A binder for this site on a MoaD/ThiS family protein from Synergistota had to cover a chemically mixed surface, where aromatic and aliphatic side chains on β-strands lay beside acidic loops. The challenge was to bury the nonpolar groups without stranding the polar ones. The starting binder was a 120-residue nanobody. All structures and binding changes described here were computed, not measured.

Target sequence: MNEKGVRIKFFGPWQRAAGTVELFLPLEEPVTASSLVERLAGVYGERFPVREEGLICLYDEERGPKALDGCEEVPPGSTVLFLGVIESG

Starting nanobody: QVQLQESGGGSVQAGGSLRLSCVASGSISSITVMDWYRQAPGKQRELVAGILNVGFIYYGDFVKGRFTISRDNAKNTVYLQMDSLKPEDTAVYYCAARRLLRTGSEITYWGHGTQVTVSS

Structure prediction before any mutation:
């Protein structure tokens, strides 16, 4: 596995389903936010929340968190925050 | 409609401390992020610190260890404790409140800013 990838920080229901606060996911090419969720669901199983129920943000060192729609790409080297709708749950 | 009111700015000598406050009012239940930015004369506005409703905290690179962001949810207030101030920290400091949307867009509300001046 190469050293390229994304650092993922999990909150709320994502954190509970993943069993961890953080994961490094190896990636060589950019993926969409939706594809990222699908990959993680494959790793953590059916209990892992789907994209449509949560807020996913790309962390930008100049602006902090930026929300992503499902089609926006997450390049290797990024930090991604999985916030979810934890205020209502 | 979200209104933000900064306070706590002023003049201090290098090495001194200031504590900025930002009180949010209005339709604040959907605000995801509260940030501090600063803008010095002739420079671009830059991120100082931010805090998410989930408690995630982040800082601009220049801050490392000198500033601390915190909040009091009962008062809808975010604080910026600034220690070990340097003349290059002189700027207008702005509070921002951001509503992040699953569509990938956001709505940002800005305060009026509070002046911080650090003398050598």
């Amino acid at each position: 596995m190469n050293e390229k990838g994304v650092r993922i920080k999990f909150f709320g229901p994502w954190q509970r389903a993943a069993g961890t606060v953080e994961l490094f996911l190896p990636l060589e090419e950019p993926v969409t936010a939706s594809s990222l969720v699908e990959r993680l669901a494959g790793v953590y199983g059916e209990r892992f929340p789907v994209r449509e129920e949560g807020l996913i943000c790309l962390y930008d060192e100049e602006r902090g968190p930026k929300a992503l729609d499902g089609c926006e790409e997450v390049p290797p080297g990024s930090t991604v925050l999985f916030l979810g709708v934890i205020e209502s749950g | 409609q979200v209104q933000l009111q900064e306070s706590g700015g002023g003049s201090v000598q290098a090495g001194g401390s200031l504590r900025l406050s930002c009180v949010a009012s209005g339709s604040i239940s959907s605000i995801t992020v509260m940030d501090w930015y600063r803008q010095a004369p002739g420079k671009q506005r830059e991120l100082v610190a931010g805090i998410l409703n989930v408690g995630f905290i982040y800082y601009g690179d220049f801050v490392k260890g000198r500033f601390t962001i915190s909040r009091d949810n009962a008062k809808n207030t975010v604080y910026l404790q600034m220690d070990s101030l340097k003349p290059e920290d002189t700027a207008v400091y702005y509070c921002a409140a951001r509503r992040l949307l699953r569509t990938g867009s956001e709505i940002t509300y800005w305060g009026h800013g509070t002046q911080v001046t650090v003398s050598s």

Numbering ran sequentially along each chain and followed no antibody scheme. All substitutions were in the binder, and target residues are labelled as such. Each mutant was compared with the parent, the best design up to that point.

The first mutant was Y58D+T103E+G104S+S105T. Y58 in CDR2 lay against target Y59, G64 and P65, while the three CDR3 residues grazed target residues including A67 and D69. The predicted binding verdict was strongly unfavorable. No reliable bound arrangement emerged, perhaps because new carboxylates faced an acidic surface, although no substitution could be blamed individually.

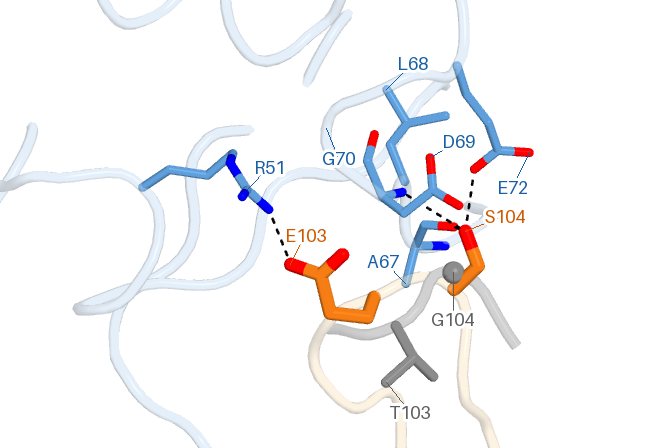
G104S and T103E are shown near target A67, L68, D69 and E72, with old side chains gray, new ones orange and target residues blue. Only one of the repeated predictions is pictured each time, with dashes for its possible hydrogen bonds; a bond that most other predictions lack is treated as absent in the text.

Y58P alone removed the same ring from target Y59, G64 and P65. For this variant, predicted binding improved, and it became the parent. P58 made a backbone hydrogen bond to target Y59. Binder V33, L52 and I57 gained contacts with target P65, L81 and Y59, respectively, while L52 left target L83 and F56 left target K9 and F11. Proline's constrained backbone may have reseated CDR2.

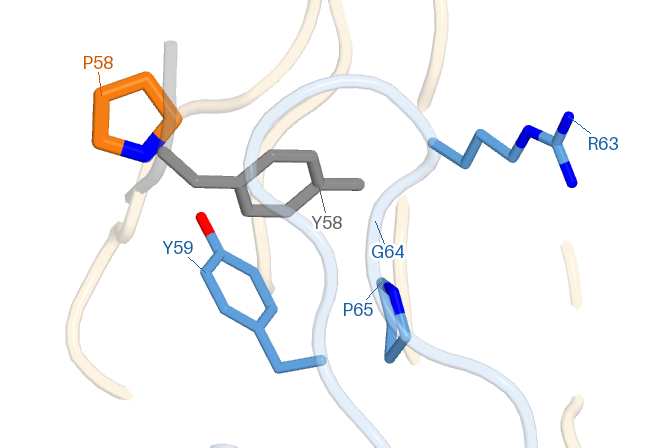
Y58P is shown with target Y59, R63, G64 and P65.

L52A shortened a CDR2 leucine that touched target P65 and L81. When introduced, it impaired predicted binding. A52 kept no persistent contact, suggesting that a methyl group could not fill this nonpolar space.

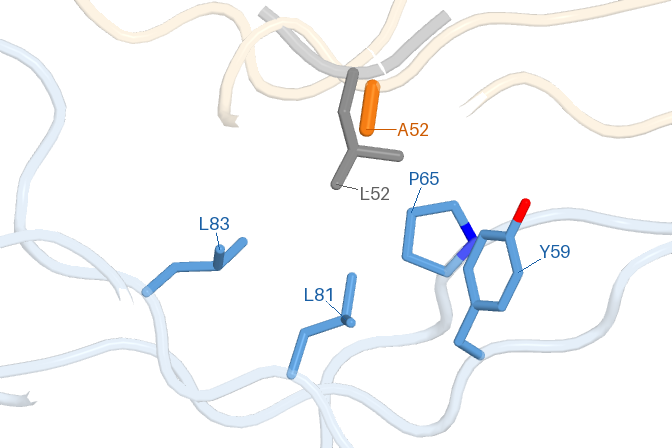
L52A is shown with target Y59, P65, L81 and L83.

Y59L replaced the binder's own CDR2 tyrosine, which in this parent spanned target Y59, E61, R63, G64 and P65. Were the binder to adopt it, the expected result would be a large loss of binding. Leucine reached only target Y59 and G64, and binder L52 and L100 lost contacts with target L81 and L55. A flat ring probably covered this stretch better than a branched chain.

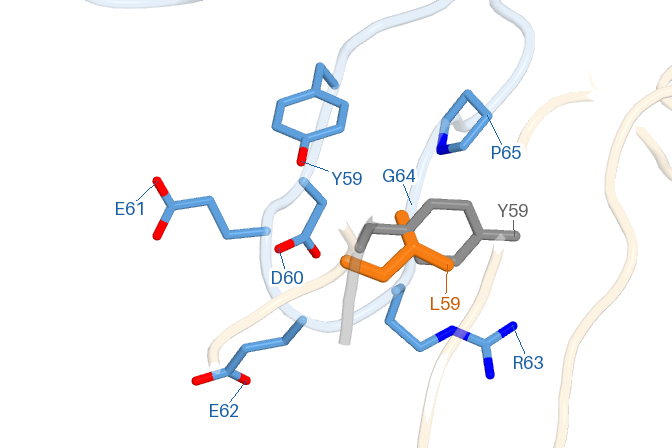
Y59L is shown with target Y59 through P65.

In F56Y+I57T+L101R+T103S, F56 had no lasting contact, I57 rested on target F11 and Y59, and L101 and T103 lay at the margin. Within the binder, these changes decreased predicted affinity. T57 kept target Y59 but lost F11, and Y56 remained unengaged. Reduced nonpolar burial was a possible cause, but no substitution was isolated.

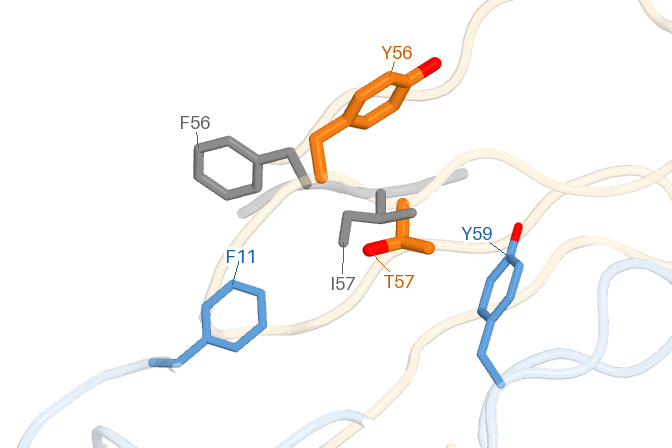
I57T and F56Y are shown with target F11 and Y59.

I28T+S30G+T32N+T103S mainly altered CDR1. I28 made no regular contact, S30 and T32 brushed target I86, T32 also brushed target L55 and L83, and T103 skimmed target D69. The computed verdict on binding was unfavorable. The replacements stayed peripheral and binder L52 lost target L81, leaving no clear explanation.

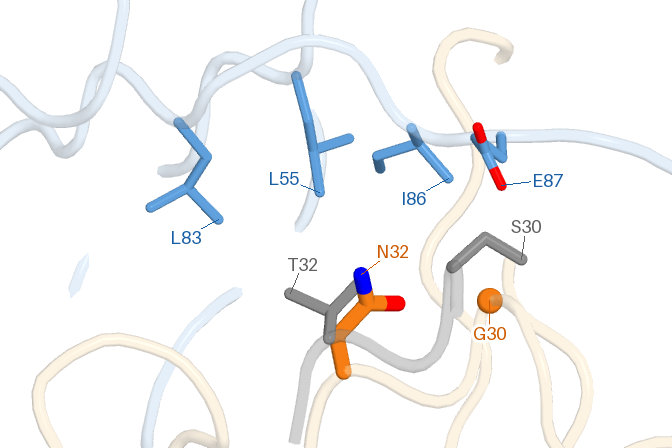
T32N and S30G are shown with target L55, L83, I86 and E87.

L100I moved the branch point of a CDR3 side chain seated on target L55 and P65. For this variant, modelled binding deteriorated. Isoleucine retained both partners and added target A67, so the contacts did not explain the loss. Branching next to the backbone may have suited the loop poorly.

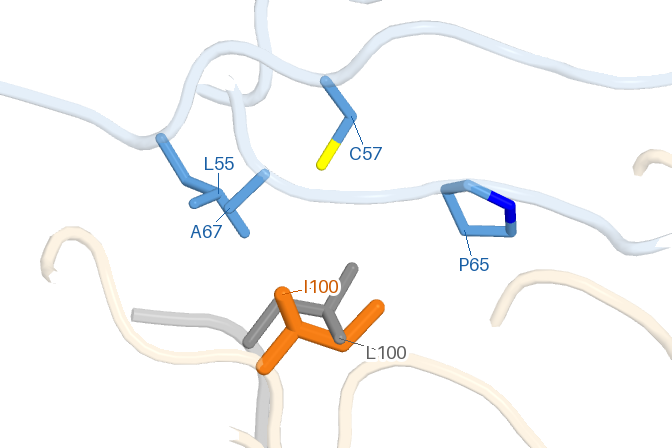
L100I is shown with target L55, C57, P65 and A67.

G55D+L100F+G104E+S105T changed that leucine together with G55, which grazed target F11, and G104 and S105, which grazed target A67. Introducing the set severely impaired predicted binding, and the complex could not be placed with confidence. Added negative charge, lost glycine flexibility and greater bulk were all plausible causes.

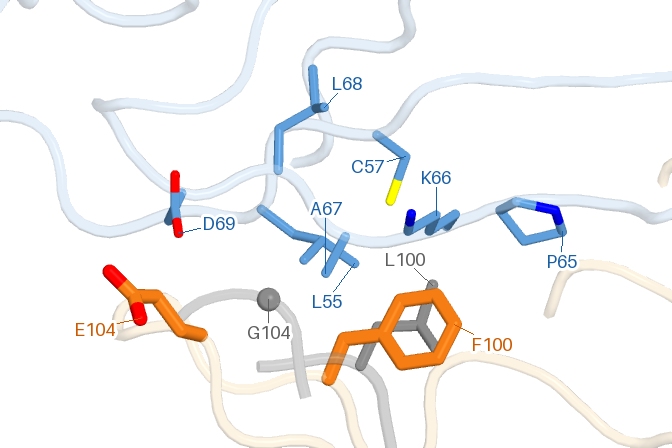
L100F and G104E are shown with target L55, C57 and P65 through D69.

V33I enlarged a CDR1 residue in contact with target P65. Its adoption was expected to bring a loss of binding. I33 found no new partner, and binder L52 lost target L81, so the extra carbon may have disturbed nearby packing.

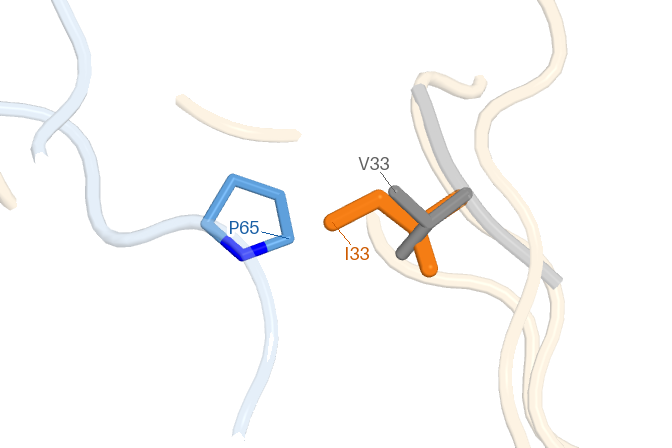
V33I is shown with target P65.

Y59I again replaced the binder ring lying across target Y59, E61 and R63 through P65. The change decreased computed affinity. Isoleucine touched only target R63 and G64. Like leucine, it seemed unable to reproduce the ring's broad coverage.

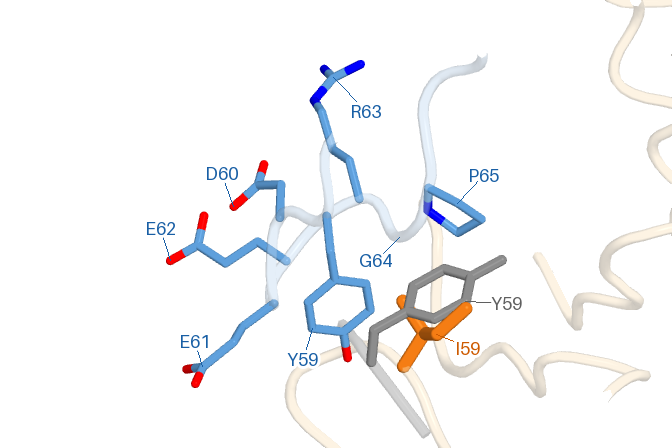
Y59I is shown with target Y59 through P65.

F56M+I57T+P58F+L101Y altered the unengaged F56, the I57 contact with target F11 and Y59, the P58 backbone bond to target Y59, and L101, which skimmed target L55 and A67. The predicted verdict was favorable, and this mutant became the parent. M56 lay against target K9, F11, Y59 and L81, and T57 made a backbone hydrogen bond to target Y59. F58 covered target Y59, E61 and R63 through P65, while Y101 stayed marginal. Binder Y59 exchanged its packing against target Y59 and E61 for a backbone-to-backbone bond with the latter. CDR2 appeared to combine burial with backbone pairing, but the credit belonged to the set, particularly as I57T had also occurred in a poorer mutant.

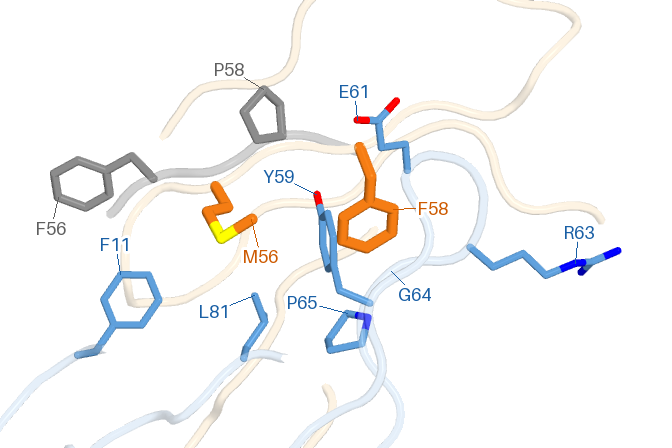
P58F and F56M are shown with target F11, Y59, E61, P65 and L81.

G104F added a ring where glycine had lightly touched target A67, L68, D69 and E72. For this variant, predicted binding declined. F104 settled against target A67 and D69, but covering a carboxylate or restricting the loop may have cost more than the contact returned.

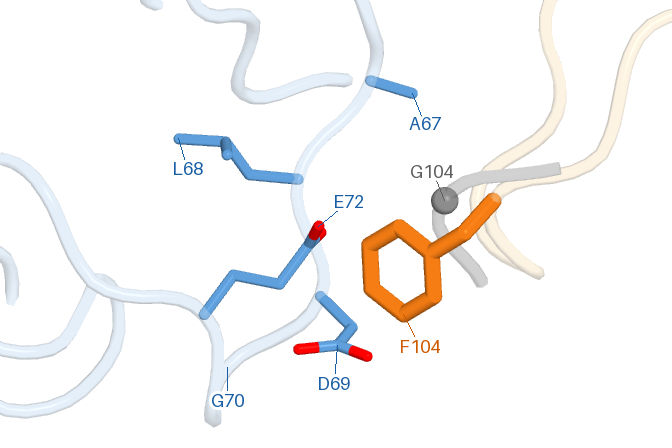
G104F is shown with target A67, L68, D69 and E72.

S29H+F58W+L100Q+Y101H changed two marginal residues, S29 and Y101, along with F58 on the target Y59 to P65 stretch and L100 on target P65 and A67. Together they greatly impaired modelled binding. W58 lost target Y59 and E61, and binder Y59 lost its backbone bond. Q100 hydrogen-bonded to the target P65 backbone but gave up leucine's nonpolar character. Either substitution could have contributed.

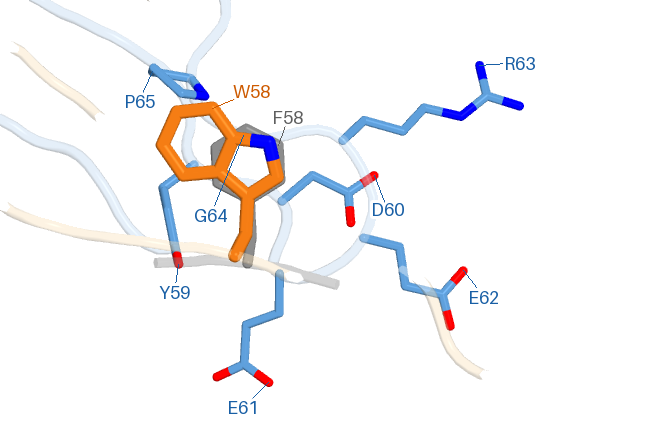
F58W is shown with target Y59 through P65.

V54Y enlarged a CDR2 valine resting on target F11 and L83. Were the binder to take it on, binding would be expected to weaken. Y54 added target G12 and G84 and hydrogen-bonded to the G84 backbone. However, M56 lost target K9, and F58 and binder Y59 lost their interactions with target E61, suggesting that the ring displaced CDR2.

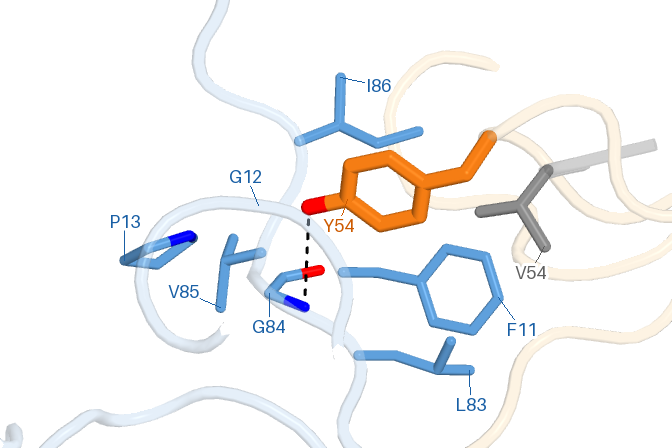
V54Y is shown with target F11, G12, L83 and G84.

L52P replaced the leucine that now touched target P65. The change lowered predicted affinity. Proline kept that contact and M56 gained a backbone bond to target Y59, but R102 lost its bond to the target E52 backbone. As with alanine, a shorter side chain may have supported the interface less well.

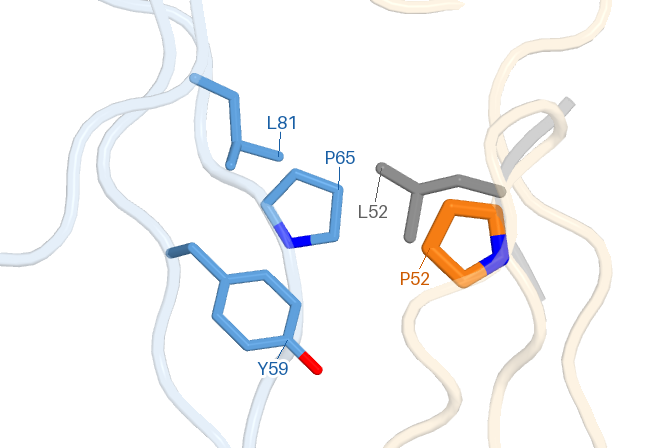
L52P is shown with target Y59, P65 and L81.

F58M exchanged the ring covering target Y59, E61 and R63 through P65 for a flexible chain. The computed binding verdict was unfavorable. M58 touched only target G64, and the backbone bonds of binder T57 and Y59 disappeared. Phenylalanine, like proline earlier, may have helped position the neighboring backbone.

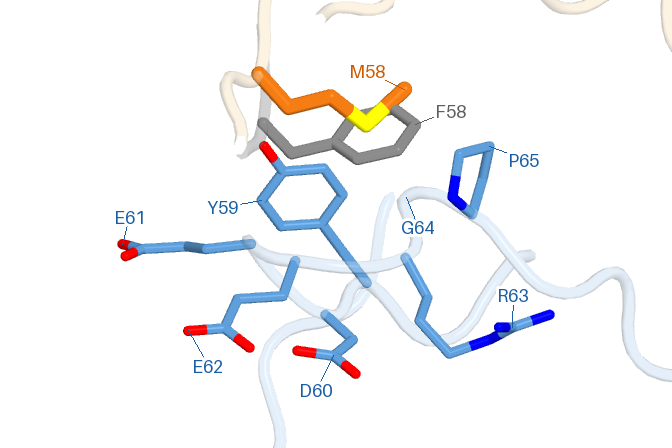
F58M is shown with target Y59 through P65.

R98F replaced a CDR3 arginine that only grazed target R63 and P65 in this parent. For this variant, predicted binding deteriorated sharply. F98 made no lasting contact, and the parent's contacts did not explain so large a loss. R98 had hydrogen-bonded to the backbone of target R63 or P65 in several other designs, which phenylalanine's side chain could not do.

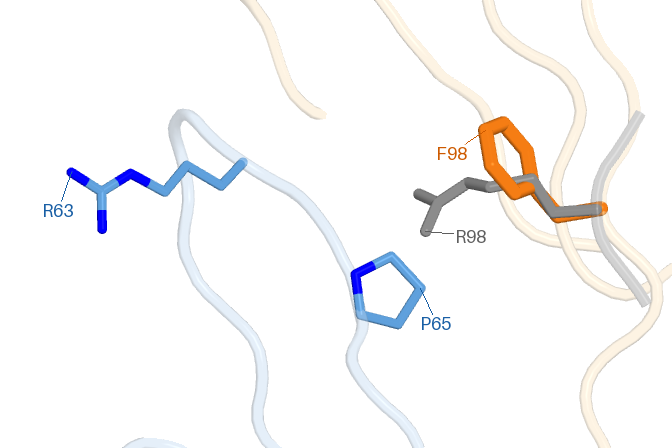
R98F is shown with target R63 and P65.

R102Y replaced a CDR3 arginine that hydrogen-bonded to the target E52 backbone and lay against target E53 and G54. When introduced, it improved predicted binding, and the mutant became the parent. Y102 rested on target E52 and made a backbone hydrogen bond to target R51. A ring may have fitted this helical edge better than the flexible cation, despite the nearby acids.

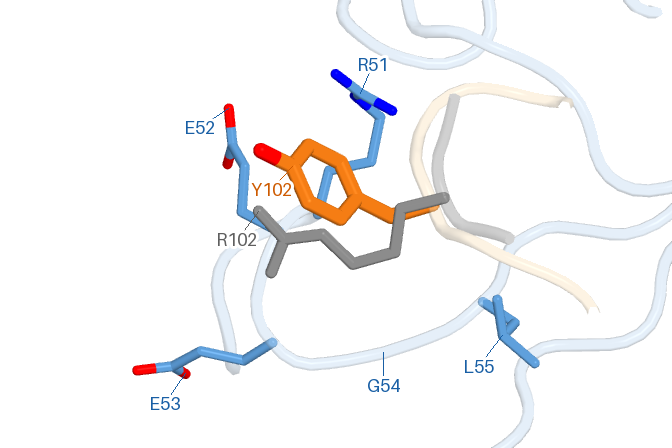
R102Y is shown with target R51 through L55.

V54W placed an indole where valine met target F11 and L83. Its adoption was expected to cause a large loss of binding. W54 kept both partners and added target G84 and I86, and binder N53 also reached target I86. The contacts showed no obvious defect, but the earlier tyrosine result likewise suggested limited room.

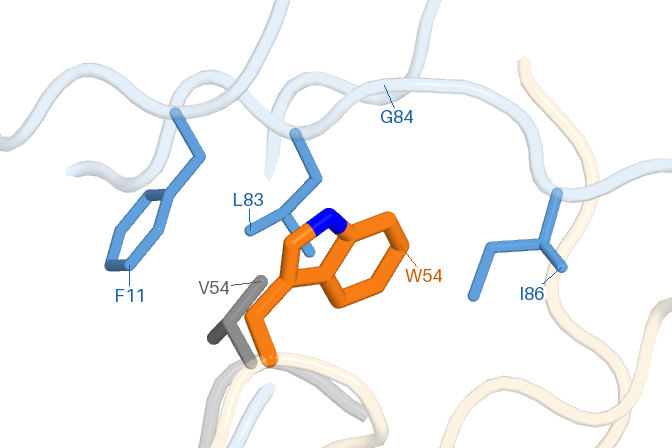
V54W is shown with target F11, L83, G84 and I86.

The best design overall was the R102Y mutant, which carried F56M+I57T+Y58F+L101Y+R102Y relative to the start. It was predicted to bind far better than the starting nanobody, with a confidently modelled interface.

Final nanobody: QVQLQESGGGSVQAGGSLRLSCVASGSISSITVMDWYRQAPGKQRELVAGILNVGMTFYGDFVKGRFTISRDNAKNTVYLQMDSLKPEDTAVYYCAARRLYYTGSEITYWGHGTQVTVSS

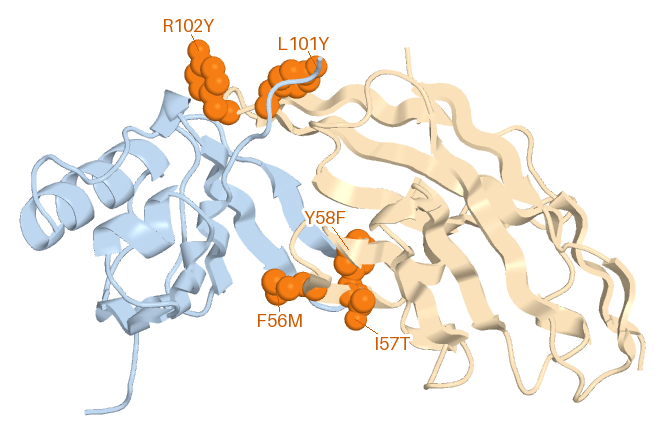
The final complex is shown with the target pale blue, the binder pale orange and side chains differing from the start as orange spheres.

The predictions favored an interface centered on CDR2. Binder F58 supplied a ring across target Y59 to P65, flanked by backbone hydrogen bonds from T57 and binder Y59 to target Y59 and E61. The nonpolar patch around target F11, L81 and L83 suited a compact V54 and accommodated a flexible M56. Target P65 was best surrounded by the aliphatic V33, L52 and L100, while CDR3 benefited from retaining R98 and placing tyrosine at 102 beside target R51 and E52.

The predictions disfavored large rings at binder positions 54 and 104, shorter residues at 52, isoleucine at 33 or 100, and the non-aromatic replacements tried for F58 and Y59. Added acids appeared only in strongly disfavored combinations, and binder D61 remained near target E62 as an untested like-charge pair. Extra contacts alone did not secure a predicted gain.